# Minibinder mutations against an Mrr-like N-terminal domain

The starting design is a helical, 74-residue minibinder set against the restriction system protein Mrr-like N-terminal domain-containing protein.

Target: MKKRRKKVAEGEEEPWTKVELLSYLKDAIPYQRILLAALAQVGKEPATSKQVIFLMNEIAKRRPSEGIDKKITGRQIAGARGGLKLRRKQLNKEDIIESSWSSNERDYIYKIKDDYKQIVIDWVKGEKLWIKEEIG

Starting design: MKLSHDDKEFIKHVEELEEEGLISSKLAKKAIKLYLKVENEDDALDNFTDDQIKLLQKFLYAMPKGDYDILKNQ

This is the structural model for those sequences.
């Protein structure tokens, strides 16, 4: 059995294999699933928090089986993203989402890392959370 | 101080919950402390007790659902 070793100076977590990432996505709870689905299908990348919130609400509205009956706000993003980050840190895996401040947008912006983007898109479509063609 | 966007948003929302009376000041401080340690200290989780991990997991589960009653007995 190979035990993960923490290195004080390294500062990086391990990348995901496709199998590992799909397993991670499979265990996501509804708010996490909706967040990932929104990030996968934003029209322009990177997306602002406002754009992510809008799309999360549209997905939740169109997929009532996810059981989300409250308006999604920044609290829901904060909790969902926090939960995803805790799980990947427990696994010693890098974050699949990038974020930074955009002075042009006057907001933080998000994207799924390029290495993982297509895997997440394919997963979102397979979970029937892709709604782009439904909203025009 | 090197707080990420996620760190700042998390703190903001937890403080709002405290101001609204949905969680105690004690719980708010503990959740922020644990969250920031996980995010900013390289091996923080290795030093967490099982109870601290469970508390943070439960908090992060409850936060998007708005189900703060499950946190009141913490």

The binder lies mainly along the target's helical stretch from G74 to Q90. Binder helix 1 brings acidic side chains to target R75, R81 and K85, and helix 2 meets K85, L86 and K89. Helix 3 covers target G79, G82, G83 and L86 and reaches I29 and Y31.

All structures are computed, and every verdict on binding comes from scoring a predicted interface, not from measurement. Each step mutates the baseline, the best design so far.

## 1. E9V

E9V is predicted to be neutral. The glutamate in helix 1 has no consistent target contact, whereas valine rests against target Y108. This added nonpolar contact brings no evident gain, and the baseline stands.

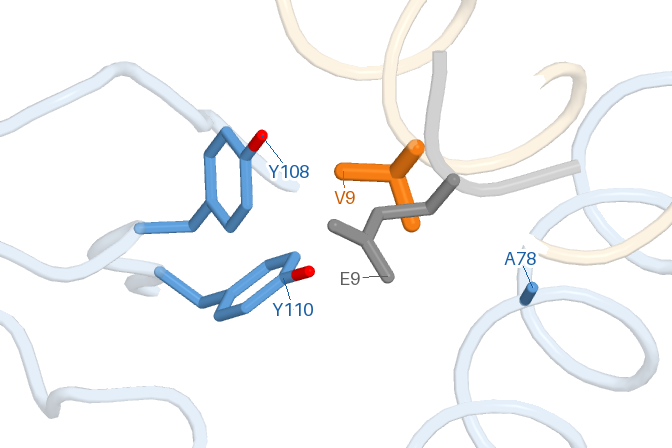
E9V near target A78, Y108 and Y110, with the old side chain gray, the new one orange and target residues blue. Here and below, any dashes link polar atoms that lie close in one sampled model; a bond that most other predictions lack is treated as absent in the text.

## 2. D46A

D46A scores level with the baseline and is not kept. The loop aspartate only grazes target K6, and alanine only grazes target R5. Binder V38 loses its backbone hydrogen bond to target K89, apparently at little cost.

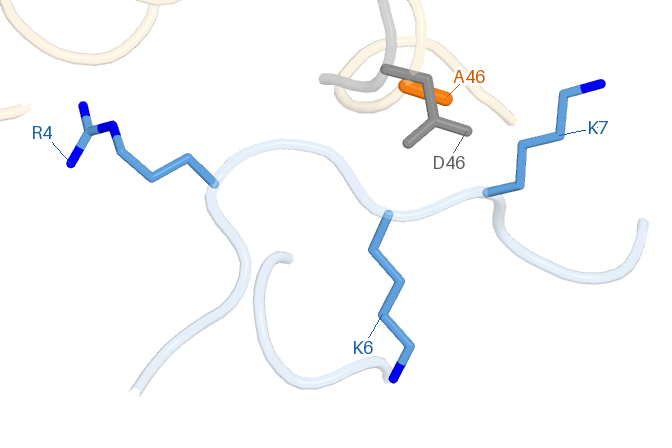
D46A beside target R4, K6 and K7.

## 3. E39P

E39P is predicted to be strongly deleterious. The glutamate in helix 2 lies against target K85 and forms a salt bridge with it, while the proline variant cannot be placed reliably. Proline lacks a backbone NH, so it may distort the helix as well as remove the charge.

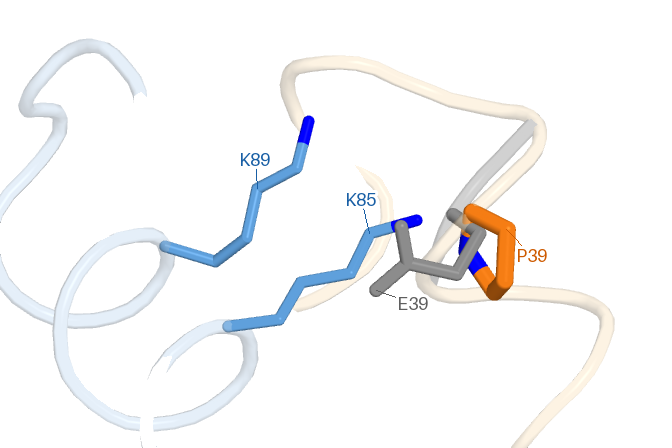
E39P with target K85 and K89.

## 4. V38R

V38R scores far below the baseline. The valine in helix 2 contacts target L86 and K89, and with arginine the binding mode becomes uncertain. A long cationic side chain plausibly suits neither the leucine nor the nearby lysines.

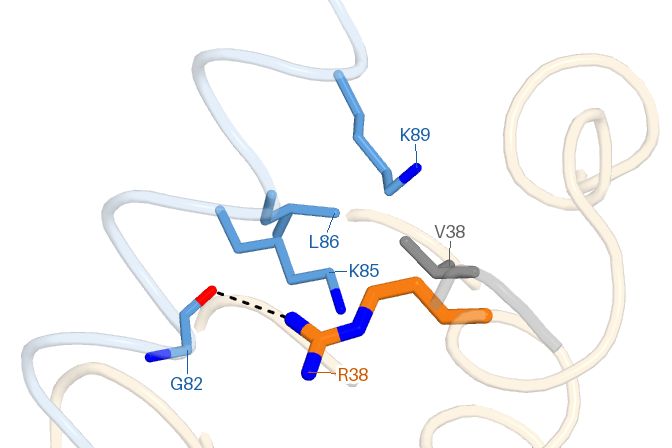
V38R among target G82, K85, L86 and K89.

## 5. P64F

With P64F, the design is predicted to bind worse. The proline in helix 3 contacts target Y31, Q76 and G79, with backbone hydrogen bonds to Y31 and Q76. Phenylalanine reaches I29 but gives up Q76 and those bonds. Binder L60, M63 and K65 also lose contact with target G83, G79 and Y31, respectively, suggesting that the ring props the helix away.

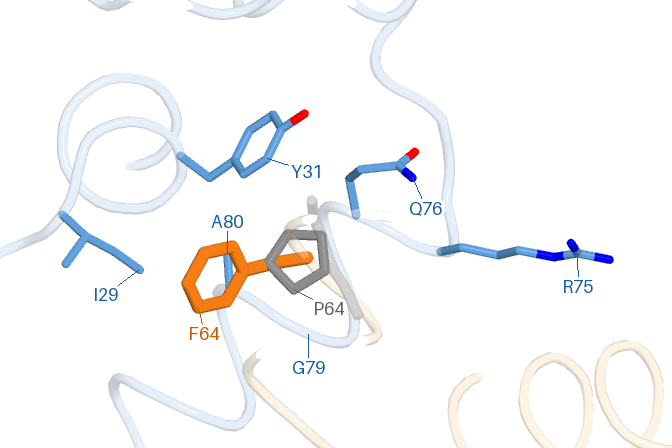
P64F near target I29, Y31, Q76 and G79.

## 6. D42P and K65I

D42P with K65I outperforms the baseline in silico by a wide margin, and both mutations are carried forward. Loop position 42 makes no lasting target contact as either residue. I65, like the lysine in helix 3, touches target Y31 and hydrogen-bonds to K70 through the backbone.

These unchanged contacts do not explain the gain. Proline may stiffen the loop and isoleucine may suit the tyrosine ring better, but neither is tested alone.

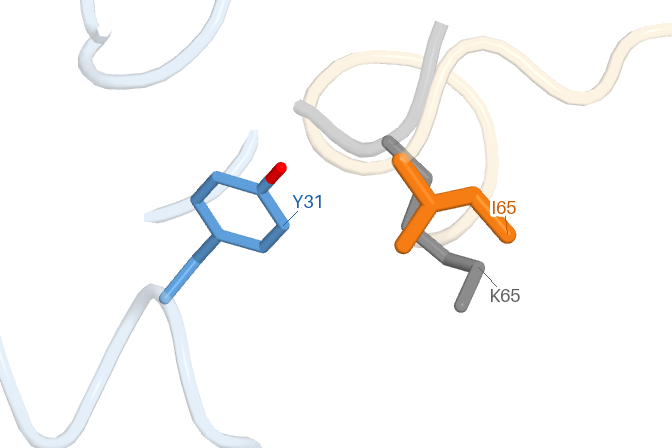
K65I beside target Y31.

## 7. L22T

L22T underperforms severely in silico. The loop leucine only brushes target R75, and threonine makes no persistent contact. Elsewhere, binder V38 loses target L86, and I65 loses its backbone bond to target K70. Such distant changes suggest that the leucine helps hold the binder's shape.

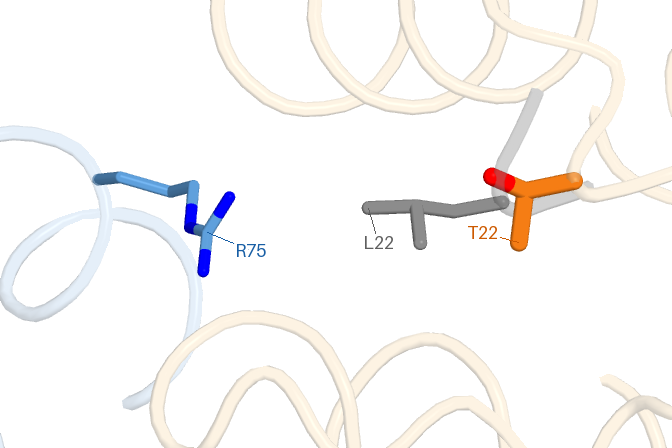
L22T near target R75.

## 8. E20L

A large drop in predicted binding follows E20L. The helix 1 glutamate forms a salt bridge with target R75, which leucine cannot replace. Binder H13 and L17 lose target G74 and R75, respectively, while D6 and E9 gain A78. The charge pair probably helps position this helix.

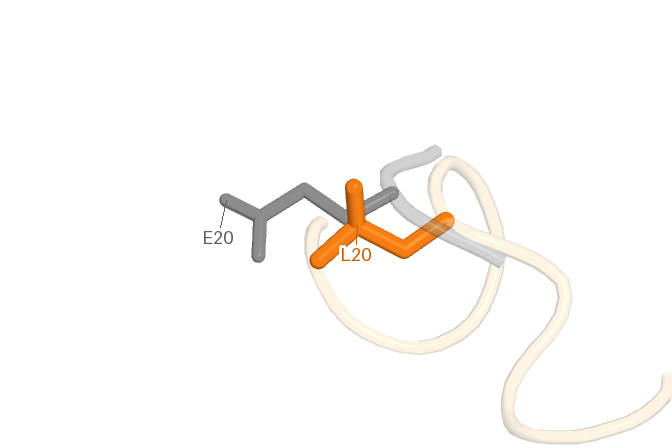
E20L, with the old binder laid onto the new pose and no target residue close enough to draw.

## 9. Q57I and M63S

Together, Q57I and M63S score far below the baseline. In helix 3, Q57 contacts target L86 and M63 contacts G79, but the variant has no dependable predicted placement. Serine offers less nonpolar surface and β-branched isoleucine may fit poorly; their effects cannot be separated.

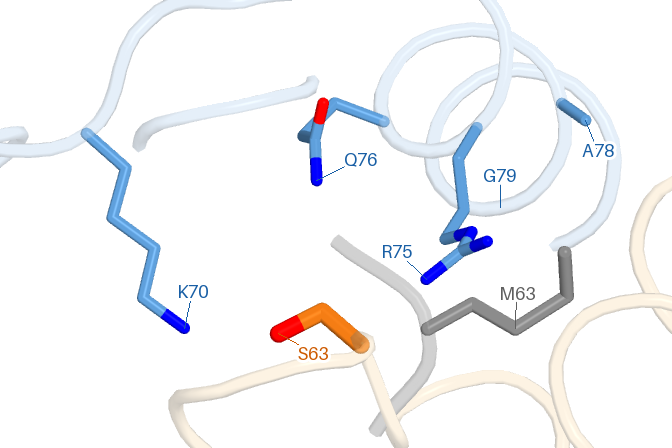
M63S, with the variant laid onto the earlier design's pose near target R75, Q76, A78 and G79.

## 10. P64A

P64A is predicted to be strongly beneficial and enters the baseline. Alanine gives up proline's contacts with target Y31 and Q76, keeps G79 and gains A80. The backbone bond to target K70 passes from binder I65 to G66, while E39 and M63 lose packing against target K85 and G79, respectively.

A small, helix-favoring residue plausibly sits more closely on this glycine and alanine surface than proline or phenylalanine can.

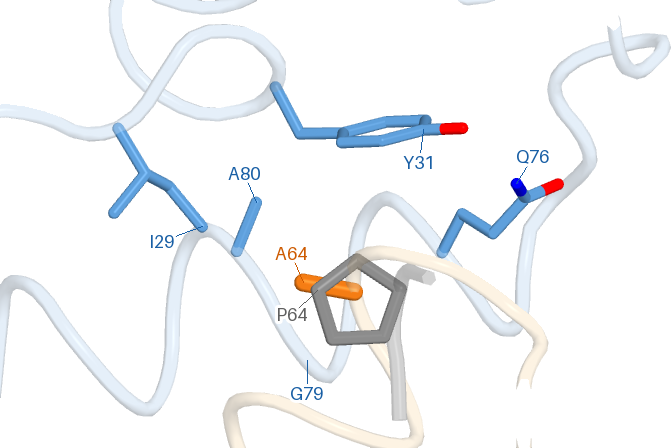
P64A with target Y31, Q76, G79 and A80.

## 11. L60T and A64Y

The L60T and A64Y variant is predicted to bind far worse. Leucine spans target G82, G83 and L86, whereas threonine reaches only G82. Tyrosine trades target A80 for I29 and Y31, echoing phenylalanine in step 5. New contacts from helix 1, including a salt bridge from binder D7 to target K85, do not compensate. Either mutation could be responsible.

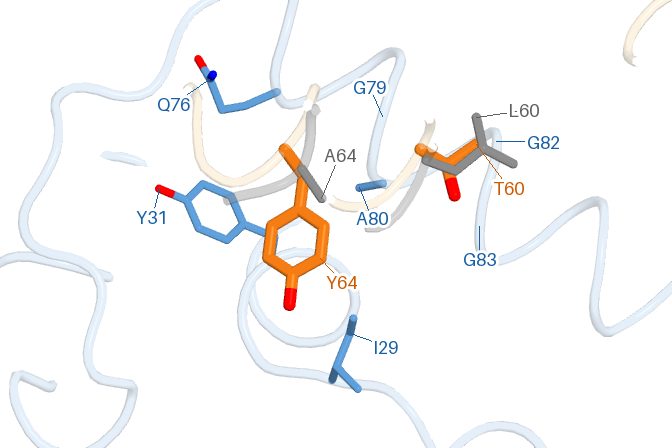
A64Y and L60T near target I29, Y31, G79, A80, G82 and G83.

## 12. L60H

L60H leaves the prediction essentially unchanged, so leucine stays. Histidine retains the contacts with target G82, G83 and L86, and binder M63 gains target A78. Covering this patch may matter more than having a strictly aliphatic side chain.

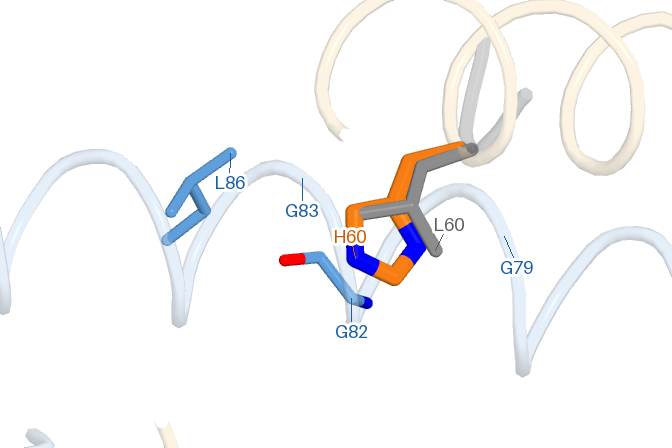
L60H over target G79, G82, G83 and L86.

## 13. H5W and L56W

H5W with L56W underperforms in silico. In helix 1, tryptophan keeps target Y108 and adds W101 and a backbone bond to Y108, but loses histidine's hydrogen bond to Y110. W56 in helix 3 still touches target L86. Binder D6 loses its bridge to target K85, V38 loses L86, and L45 loses Q90. Added bulk at either site may unsettle these contacts.

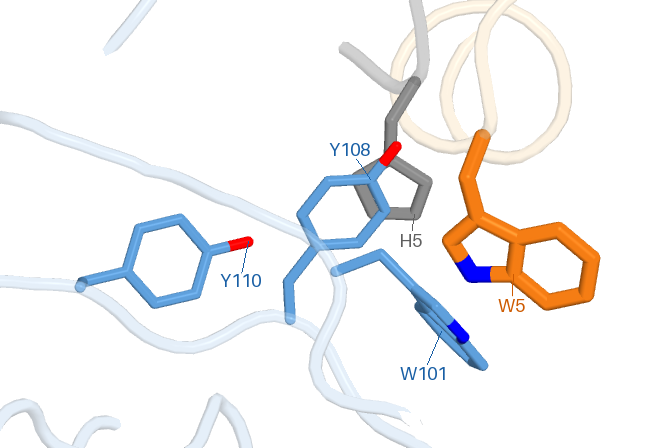
H5W among target W101, Y108 and Y110.

## 14. H5A and N40H

H5A with N40H is predicted to be neutral and is not retained. Alanine touches target S100 and Y108 without bonding to Y110, and position 40 in helix 2 stays off the interface. Binder E9 now hydrogen-bonds to target Y110, and D6 to S99, perhaps making up for the missing histidine.

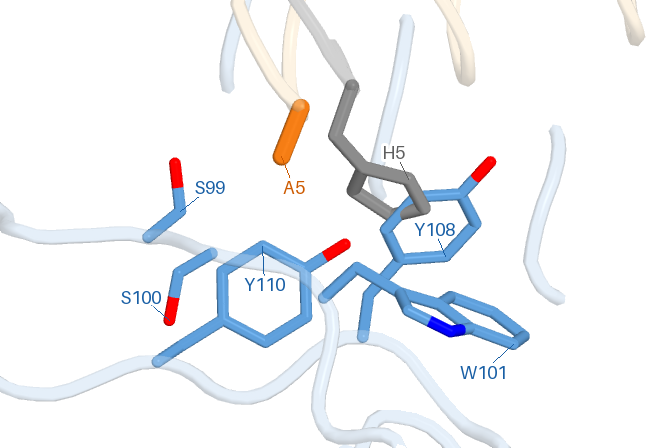
H5A near target S99, S100, Y108 and Y110.

## 15. A64D and K72L

Combining A64D and K72L is predicted to be highly deleterious. Aspartate contacts target Y31 and G79 and hydrogen-bonds to the A80 backbone, while binder L60 loses target G83. Position 72 in helix 4 has no regular target contact before or after. Burying a charge at 64 is a plausible cost, although K72L may contribute.

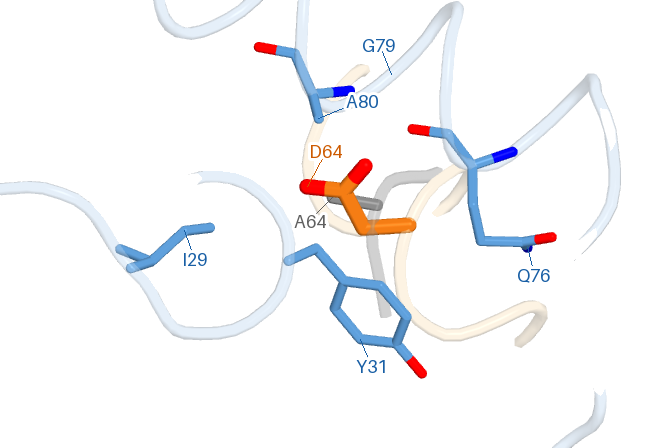
A64D near target Y31, Q76, G79 and A80.

## 16. E39A and L45F

E39A with L45F scores about the same as the baseline, which remains. Alanine exchanges the bridge to target K85 for a backbone bond to K89. In the loop, phenylalanine keeps leucine's contacts with target L86, K89 and Q90 but loses R5. Target K85 also loses its bridge to binder D6 and engages D7 and Y35 instead. The E39 bridge thus appears replaceable, pointing to proline itself as the problem in step 3.

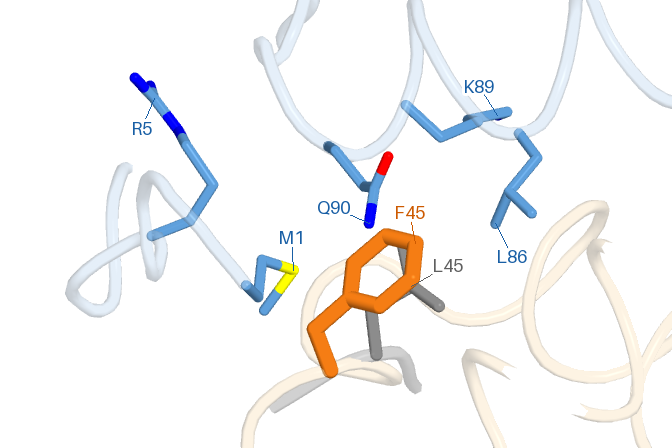
L45F with target R5, L86, K89 and Q90.

## 17. E16V and L17K

E16V with L17K scores far below the baseline. Both helix 1 residues originally engage target R75, by a salt bridge and by packing. Valine scarcely reaches it, and lysine, which shares its charge, makes no stable contact. Binder E20 also loses its bridge to target R75, and D6 its bridge to K85. Disruption around R75 probably explains the drop, though neither mutation is isolated.

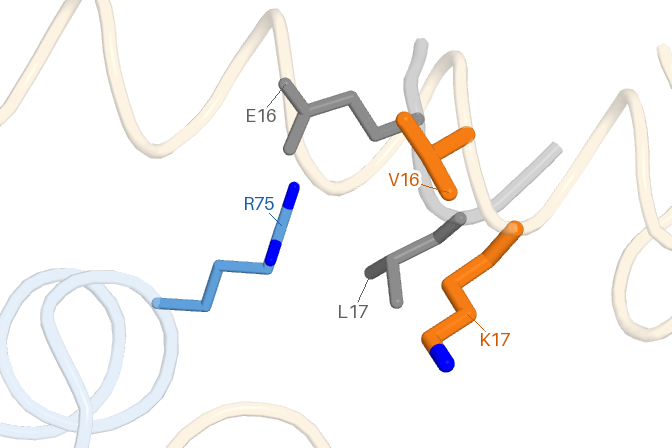
E16V and L17K beside target R75.

## The resulting design

The best design is that of step 10, carrying D42P, P64A and K65I. It scores far above the start, and its interface is predicted with confidence.

Final design: MKLSHDDKEFIKHVEELEEEGLISSKLAKKAIKLYLKVENEPDALDNFTDDQIKLLQKFLYAMAIGDYDILKNQ

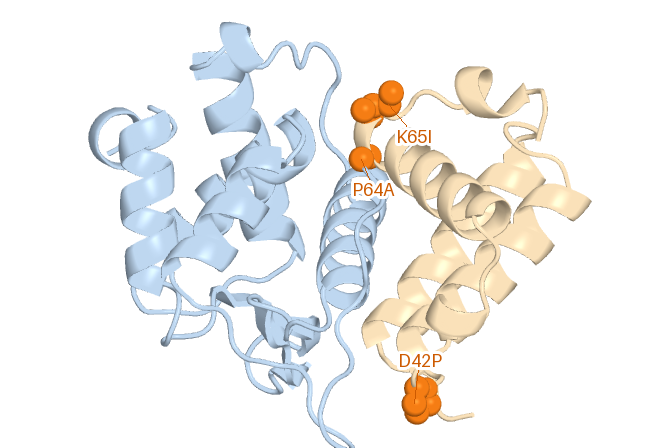
The whole final complex, with the target pale blue, the binder pale orange and side chains that differ from the start as orange spheres.

## What the predictions favor

The predictions favor close packing on the target's glycine-rich helix, flanked by acidic partners for its basic residues. Binder position 64 does best with a small alanine against target G79 and A80. Position 60 suits leucine or histidine, both large enough to span target G82, G83 and L86. Binder V38, L45 and L56 add nonpolar contact around target L86, and I65, adopted together with P42, rests on target Y31.

At target R75, the favored arrangement is binder E16 and E20 with nonpolar L17. Binder D6 pairs with target R81 and K85, although K85 accepts alternative partners. Binder positions 5, 9 and 46 appear more permissive.

The predictions argue against proline at 39, arginine at 38, threonine at 22, leucine at 20 and phenylalanine at 64. Tyrosine or aspartate at 64, tryptophans at 5 and 56, and the Q57I and M63S combination are also disfavored, on the less direct evidence of paired mutations.